# Substitutions in a nanobody against replication factor A protein 3

Target, replication factor A protein 3 from Sistotremastrum: MATTATPVFPTDTRVTGDMLADFVGERVRIVGKVSQIDTQTASLRLGDNELVDLKLSEGVVITDSIIEVVGILEARRVLRVDRLLNMGEDEGVIEISDKTTRLMHKPQFANMFGSMYGDHPARYARAVRAETDEARSQS

Starting binder, a 116-residue nanobody: EVQLVESGGGLVQAGGSLRLFCAASGFISGVLLSAWLRQAPGKRREWVALILFAGRTEYADSVKDRFTISRDNAKNTVSLQMNSLKPEDTAIYFCARLLEDESLLWGQGTQVTVSS

The two are predicted to dock like this:
């Protein structure tokens, strides 16, 4: 269906660490604890304790240990950052972010979040595989 | 069961503004996100705005820069400021809240009608 205009801004999808493999090449949004800050790089520890290498763009300023970053996931553990939000020092933010993100991706909430999360092809394919594997293990 | 109640809807001319409010009928804890959605006649319900942990907000492209979602934790309310309204914004507007226990609360909706 054609609209009056196609959006010109890239969309992004909130994901957790265990979803990253399905989103390589996509613009994602993740939350974690930053460390090992260098001139153009940093390390981000996600809620599953995996590390993601951040390639930082000019003008990005990290002031907090907890950050949210948006960018293109160039490889499973490599993110080229184009937006960053400093989110304070409370690691509990990571847990809440992960819980919220996981719920937003669940199929039963697709009619609420479908335009943002529920219609992503990788998410649907992963949900179908999980249901099939579960059925095989029980039968 | 706790219900969400929307208010502030009505008839407004194109270019006008409205502010919608969403209040809970009782105590709610563990709110992960709050949202506004809308449904025009004959169309699917569509996402409009959401407010998440740490005050993060996200907007549908069709309303970005015209609508603002905000939260008043003291009053346990969520509001939607709608500016520069267009006839295509005519819809029933619903608020929703997603809780930590996976409960999804919905309001009954409030009508917004934008005349040309």

The site combined a helical stretch of the target, including Lys99, Thr100, Leu103, Met104, Met112 and Phe113, with a charged patch around Arg14, Arg29 and Glu68. The binder's CDR1, CDR3 and framework lay against the helices, while CDR2 reached the patch. Numbering is sequential along each chain rather than by an antibody scheme. All structures and outcomes were computed, not measured, and may not reflect real binding.

## p.Leu52Ile/p.Leu104Phe

With p.Leu52Ile/p.Leu104Phe, the binder was predicted to be a far looser partner than the starting design. Its CDR2 Leu52 had grazed target Arg14, Thr100 and Met104, and its CDR3 Leu104 had packed against target Phe109 and Met112. The variant had no reliable pose, and neither substitution could be singled out.

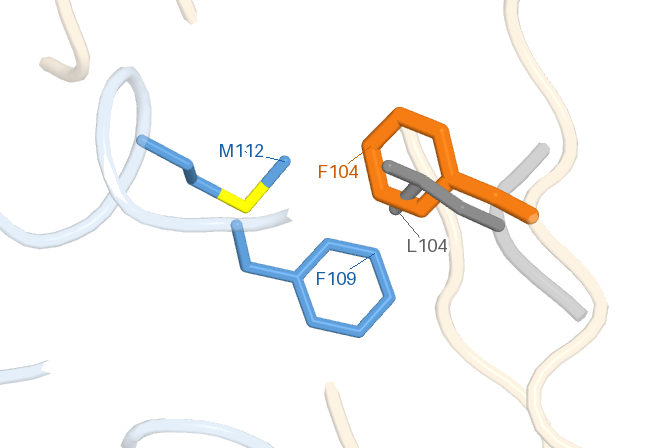
Close-up of p.Leu104Phe beside target Phe109 and Met112, with the old side chain gray, the new one orange and target residues blue. Each close-up shows one of several predicted models, with close polar atoms joined by dashes; the text goes by what most predictions agree on, which may be fewer bonds.

## p.Leu52His

The binder was changed by p.Leu52His alone, and predicted binding was severely impaired. A polar ring replaced the leucine near target Arg14, but the complex could not be placed with confidence, leaving the loss unexplained.

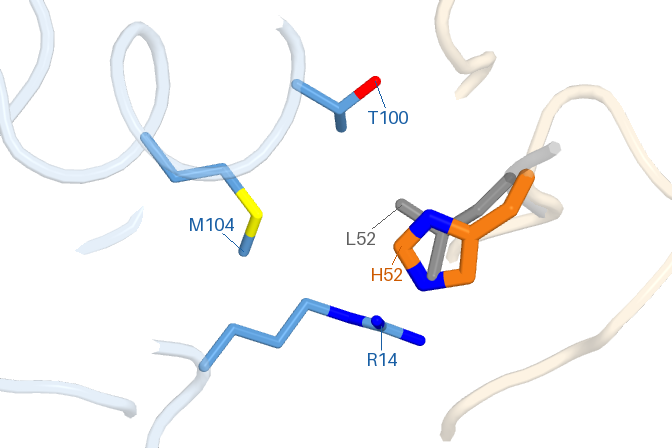
Close-up of p.Leu52His with target Arg14, Thr100 and Met104.

## p.Leu33Arg/p.Ala54Met

The pair p.Leu33Arg/p.Ala54Met was predicted to bind far more loosely than the current lead. In the binder, CDR1 Leu33 had rested on target Met104 and Phe113, while CDR2 Ala54 skimmed target Met87. No dependable pose emerged. Arginine may have been too large and charged for that hydrophobic surface, though the methionine could also have contributed.

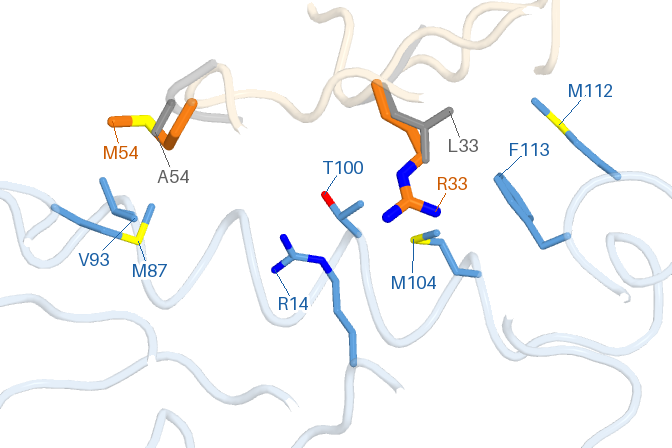
Close-up of p.Leu33Arg/p.Ala54Met, laid onto the earlier design's pose, with target Met87, Met104 and Phe113.

## p.Leu98Val/p.Glu100Trp

The binder carrying p.Leu98Val/p.Glu100Trp roughly matched the current lead in predicted binding and was not kept. In CDR3, the shorter Val98 retained target Leu103 and Phe109 but lost Phe113. Binder Trp100 gave up a salt bridge to target Lys99, instead hydrogen-bonding to it through the backbone and packing against it and Ile96. Binder Glu102 took over the bridge, so gains and losses may have cancelled.

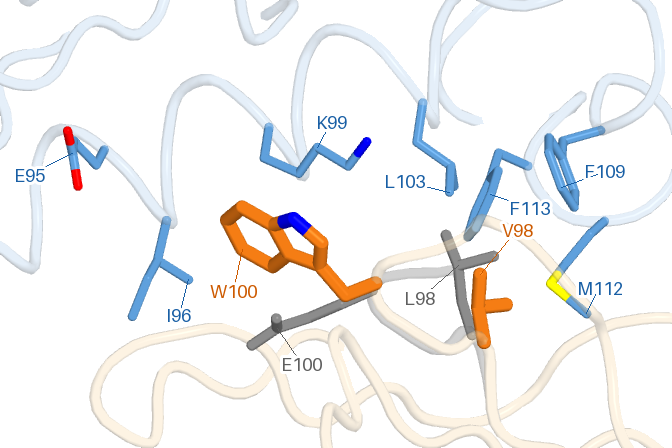
Close-up of p.Leu98Val/p.Glu100Trp with target Ile96, Lys99, Leu103, Phe109 and Phe113.

## p.Glu102Asp

With p.Glu102Asp engineered in, the target was expected to find the binder a looser partner. Glu102, in the binder's CDR3, had lain against target Leu103 and formed a salt bridge with Lys106. Aspartate kept the charge but perhaps lacked the reach, an inference the uncertain pose could not confirm.

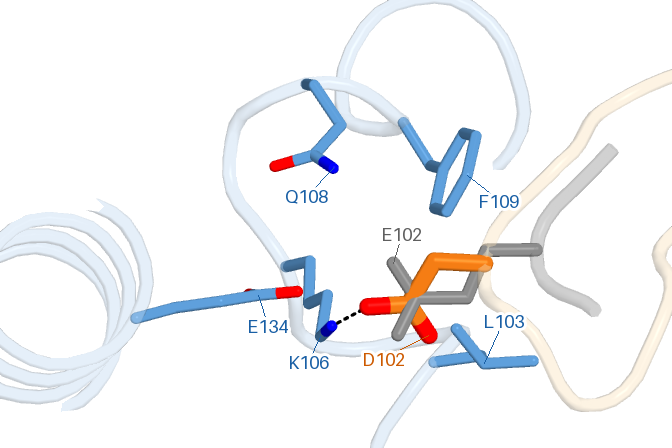
Close-up of p.Glu102Asp with target Leu103 and Lys106.

## p.Arg56Ser

The binder was changed by p.Arg56Ser, which enhanced predicted binding and became the current lead. Arg56, in its CDR2, had paired with target Glu68 and packed against Leu85, but sat near the like charges of target Arg14, Arg29 and Arg83. Serine hydrogen-bonded to Arg14 and Glu68, and binder Glu58 gained a salt bridge to Arg29. Relief from repulsion probably outweighed the lost ion pair and packing.

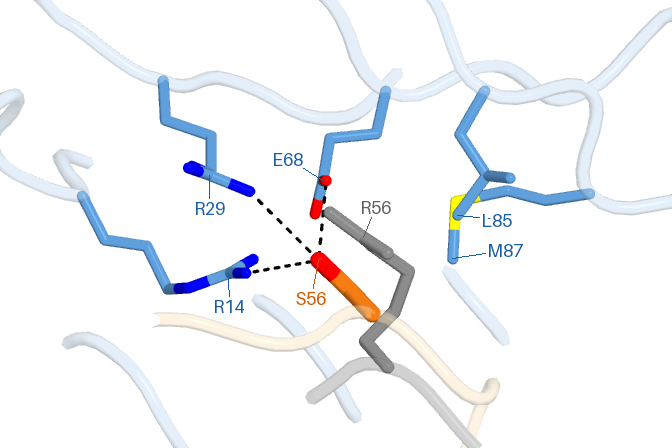
Close-up of p.Arg56Ser with target Arg14, Arg29 and Glu68.

## p.Glu100Ala/p.Leu104Val

The pair p.Glu100Ala/p.Leu104Val was computed to bind more tightly than the current lead and replaced it. By then, binder Glu100 held target Lys99 only through a backbone hydrogen bond, which alanine preserved. Binder Val104 still packed against target Phe109 and Met112, and binder Leu98 regained target Phe113. Smaller side chains may have let CDR3 settle better, but their contributions were not separated.

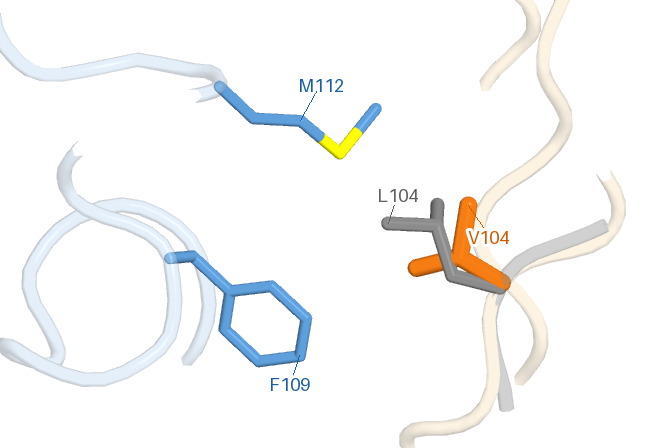
Close-up of p.Leu104Val with target Phe109 and Met112.

## p.Leu52Lys

The binder carrying p.Leu52Lys fell far short of the current lead in predicted binding. Lysine kept the leucine's packing against target Arg14 and Thr100 and added hydrogen bonds to target Ser97 and Thr101. However, it put a positive charge beside Arg14, which probably cost more than those bonds returned.

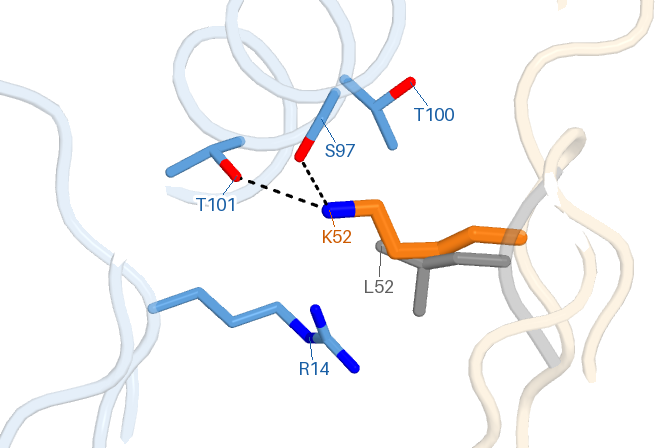
Close-up of p.Leu52Lys with target Arg14, Ser97, Thr100 and Thr101.

## p.Leu52His/p.Val104Ala

With p.Leu52His/p.Val104Ala, the binder was predicted to be a tighter partner and became the current lead. Its His52 hydrogen-bonded to target Arg14 and packed against Arg14 and Met104, whereas its Ala104 lost target Phe109 and only brushed Met112. Binder Trp47, in the framework, gained a backbone hydrogen bond to target Ser115. The same histidine had fared badly in the starting design, so its effect apparently depended on the changes at binder positions 56, 100 or 104.

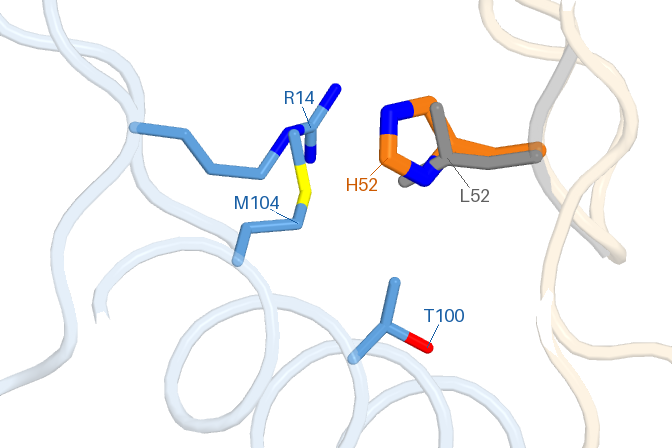
Close-up of p.Leu52His with target Arg14, Thr100 and Met104.

## p.Leu32Gln

The binder was changed by p.Leu32Gln, and a large impairment of predicted binding followed. Its CDR1 Leu32 had packed against target Thr100. Glutamine kept that contact, added a hydrogen bond and reached target Leu103, but the backbone hydrogen bonds from binder Trp47 and Ala100 disappeared. The polar amide may have unsettled the wider interface.

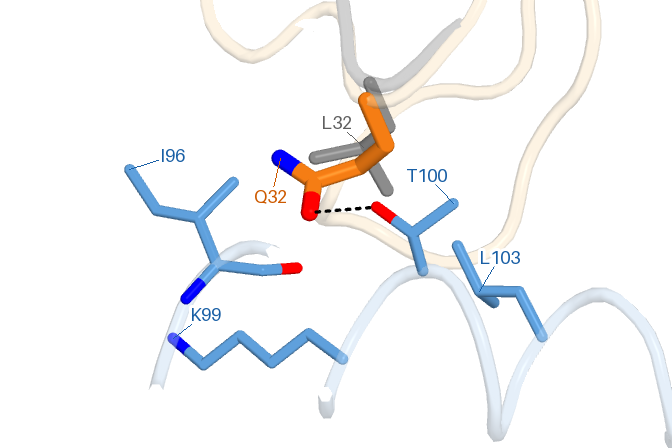
Close-up of p.Leu32Gln with target Thr100 and Leu103.

## p.His52Phe/p.Ala104Val

The pair p.His52Phe/p.Ala104Val was about indistinguishable from the current lead in predicted binding and was not adopted. Binder Phe52 lost the hydrogen bond to target Arg14 but packed against Arg14, Thr100 and Met104, while binder Val104 restored packing on target Phe109 and Met112. Added nonpolar contact plausibly offset the missing bond.

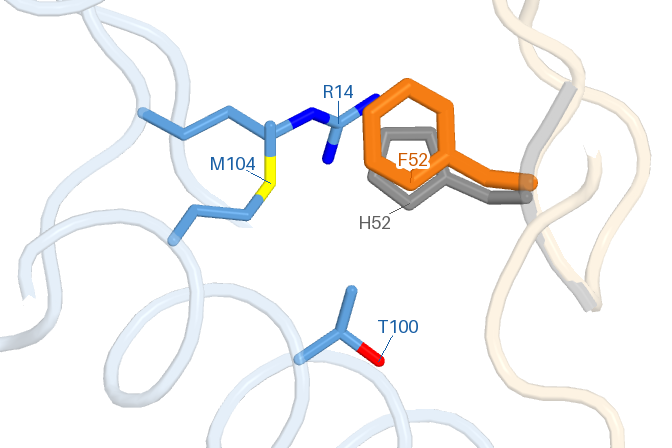
Close-up of p.His52Phe with target Arg14, Thr100 and Met104.

## p.Glu102Leu

The binder carrying p.Glu102Leu greatly underperformed the current lead in predicted binding. Leucine still touched target Leu103 but could not form the salt bridge to Lys106, and binder His52 lost its hydrogen bond to target Arg14. Together with the aspartate variant, this suggested that the position needed both charge and length.

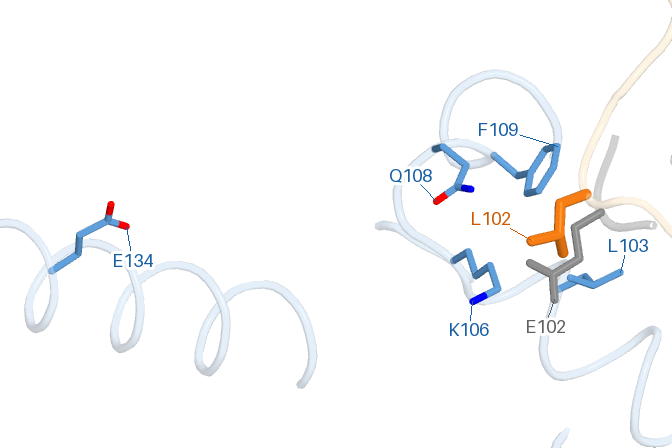
Close-up of p.Glu102Leu with target Leu103 and Lys106.

## p.Ser56Asn

With p.Ser56Asn introduced, the target was expected to find the binder a tighter partner, and this became the current lead. Asparagine gave up serine's hydrogen bond to target Arg14, kept the one to Glu68 and packed against target Leu85 and Met87. It probably filled the space better without restoring arginine's repulsion, although binder His52 lost contact with target Met104.

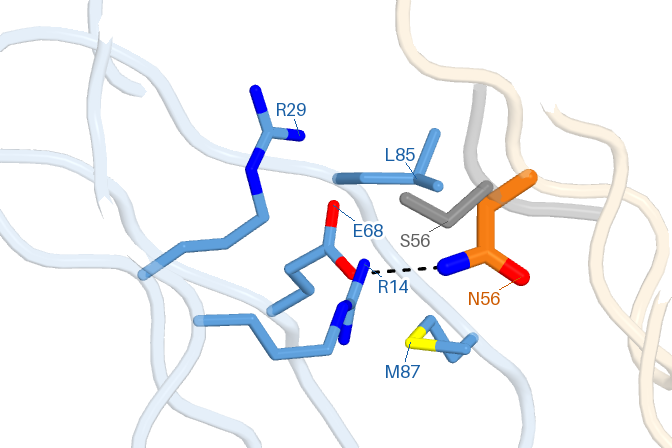
Close-up of p.Ser56Asn with target Arg14, Glu68, Leu85 and Met87.

## p.Leu33Phe/p.Glu102Leu

The binder was changed by p.Leu33Phe/p.Glu102Leu, and predicted binding dropped sharply. Its Leu33 had fitted against target Thr100, Met104 and Phe113, and its Glu102 had paired with target Lys106. No trustworthy pose resulted. Because p.Glu102Leu had been very damaging alone, the variant said little about phenylalanine.

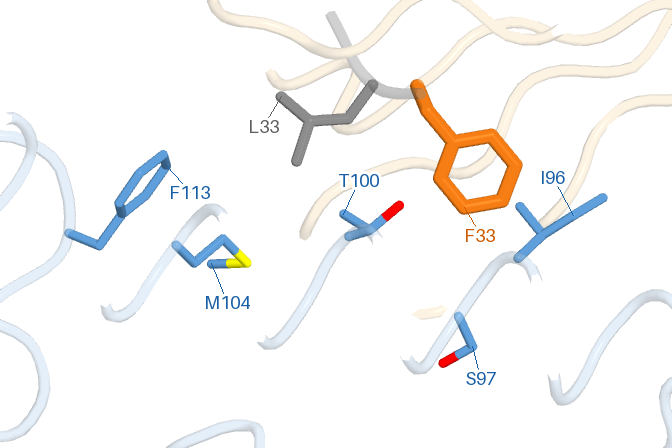
Close-up of p.Leu33Phe with target Thr100, Met104 and Phe113.

## p.Leu33Tyr/p.Ala96Gly

The pair p.Leu33Tyr/p.Ala96Gly was predicted to bind far more loosely than the current lead. Tyrosine put a bulky ring where binder Leu33 had fitted, and glycine removed the methyl with which binder Ala96, in CDR3, touched target Met112. With the pose unresolved, either crowding or lost packing could have been responsible.

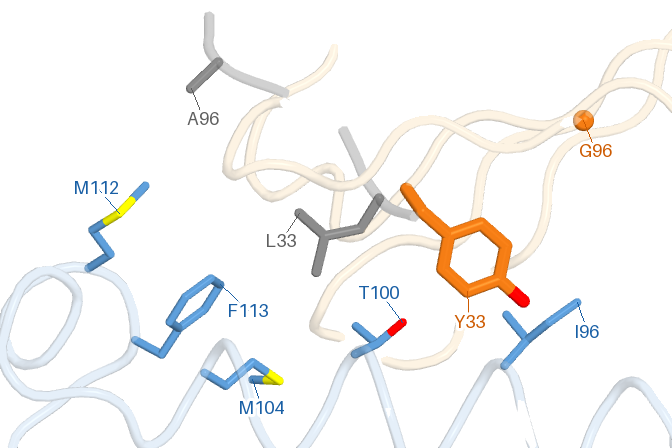
Close-up of p.Leu33Tyr/p.Ala96Gly with target Thr100, Met104, Met112 and Phe113.

## The final design

The best design overall carried p.Leu52His/p.Arg56Asn/p.Glu100Ala/p.Leu104Ala relative to the start. It was predicted to bind far better, with a confidently modelled interface.

Final sequence: EVQLVESGGGLVQAGGSLRLFCAASGFISGVLLSAWLRQAPGKRREWVALIHFAGNTEYADSVKDRFTISRDNAKNTVSLQMNSLKPEDTAIYFCARLLADESALWGQGTQVTVSS

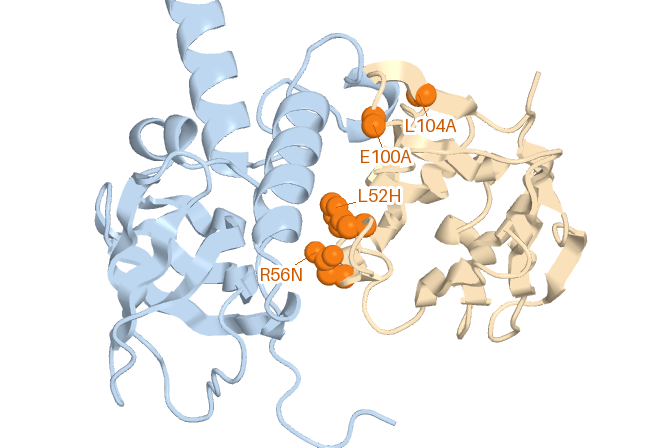
The whole final complex, with the target pale blue, the binder pale orange and side chains that differ from the start as orange spheres.

## What the target wanted

The predictions favored hydrophobic cover for the target's helical stretch. Binder Leu32 and Leu33 met target Thr100, with Leu33 also reaching Met104 and Phe113, while binder Leu98 covered target Leu103, Phe109 and Phe113. Binder Leu37, Ala96 and Trp106 surrounded target Met112. Glutamine at binder position 32 was disfavored, as was every variant with a larger residue at 33, though each of those included another substitution.

In CDR3, they favored Glu102, long and acidic, opposite target Lys106, over aspartate or leucine. Alanine sufficed at binder position 100, and alanine or valine at 104.

In CDR2, they favored avoiding positive charge near the target's arginines, while binder Glu58 paired with target Arg14 and Arg29. Binder position 56 did best with a neutral polar side chain, asparagine above serine, bonded to target Glu68. Position 52 accepted histidine or phenylalanine against target Arg14, but these rings succeeded only alongside neutral 56 and small residues at 100 and 104.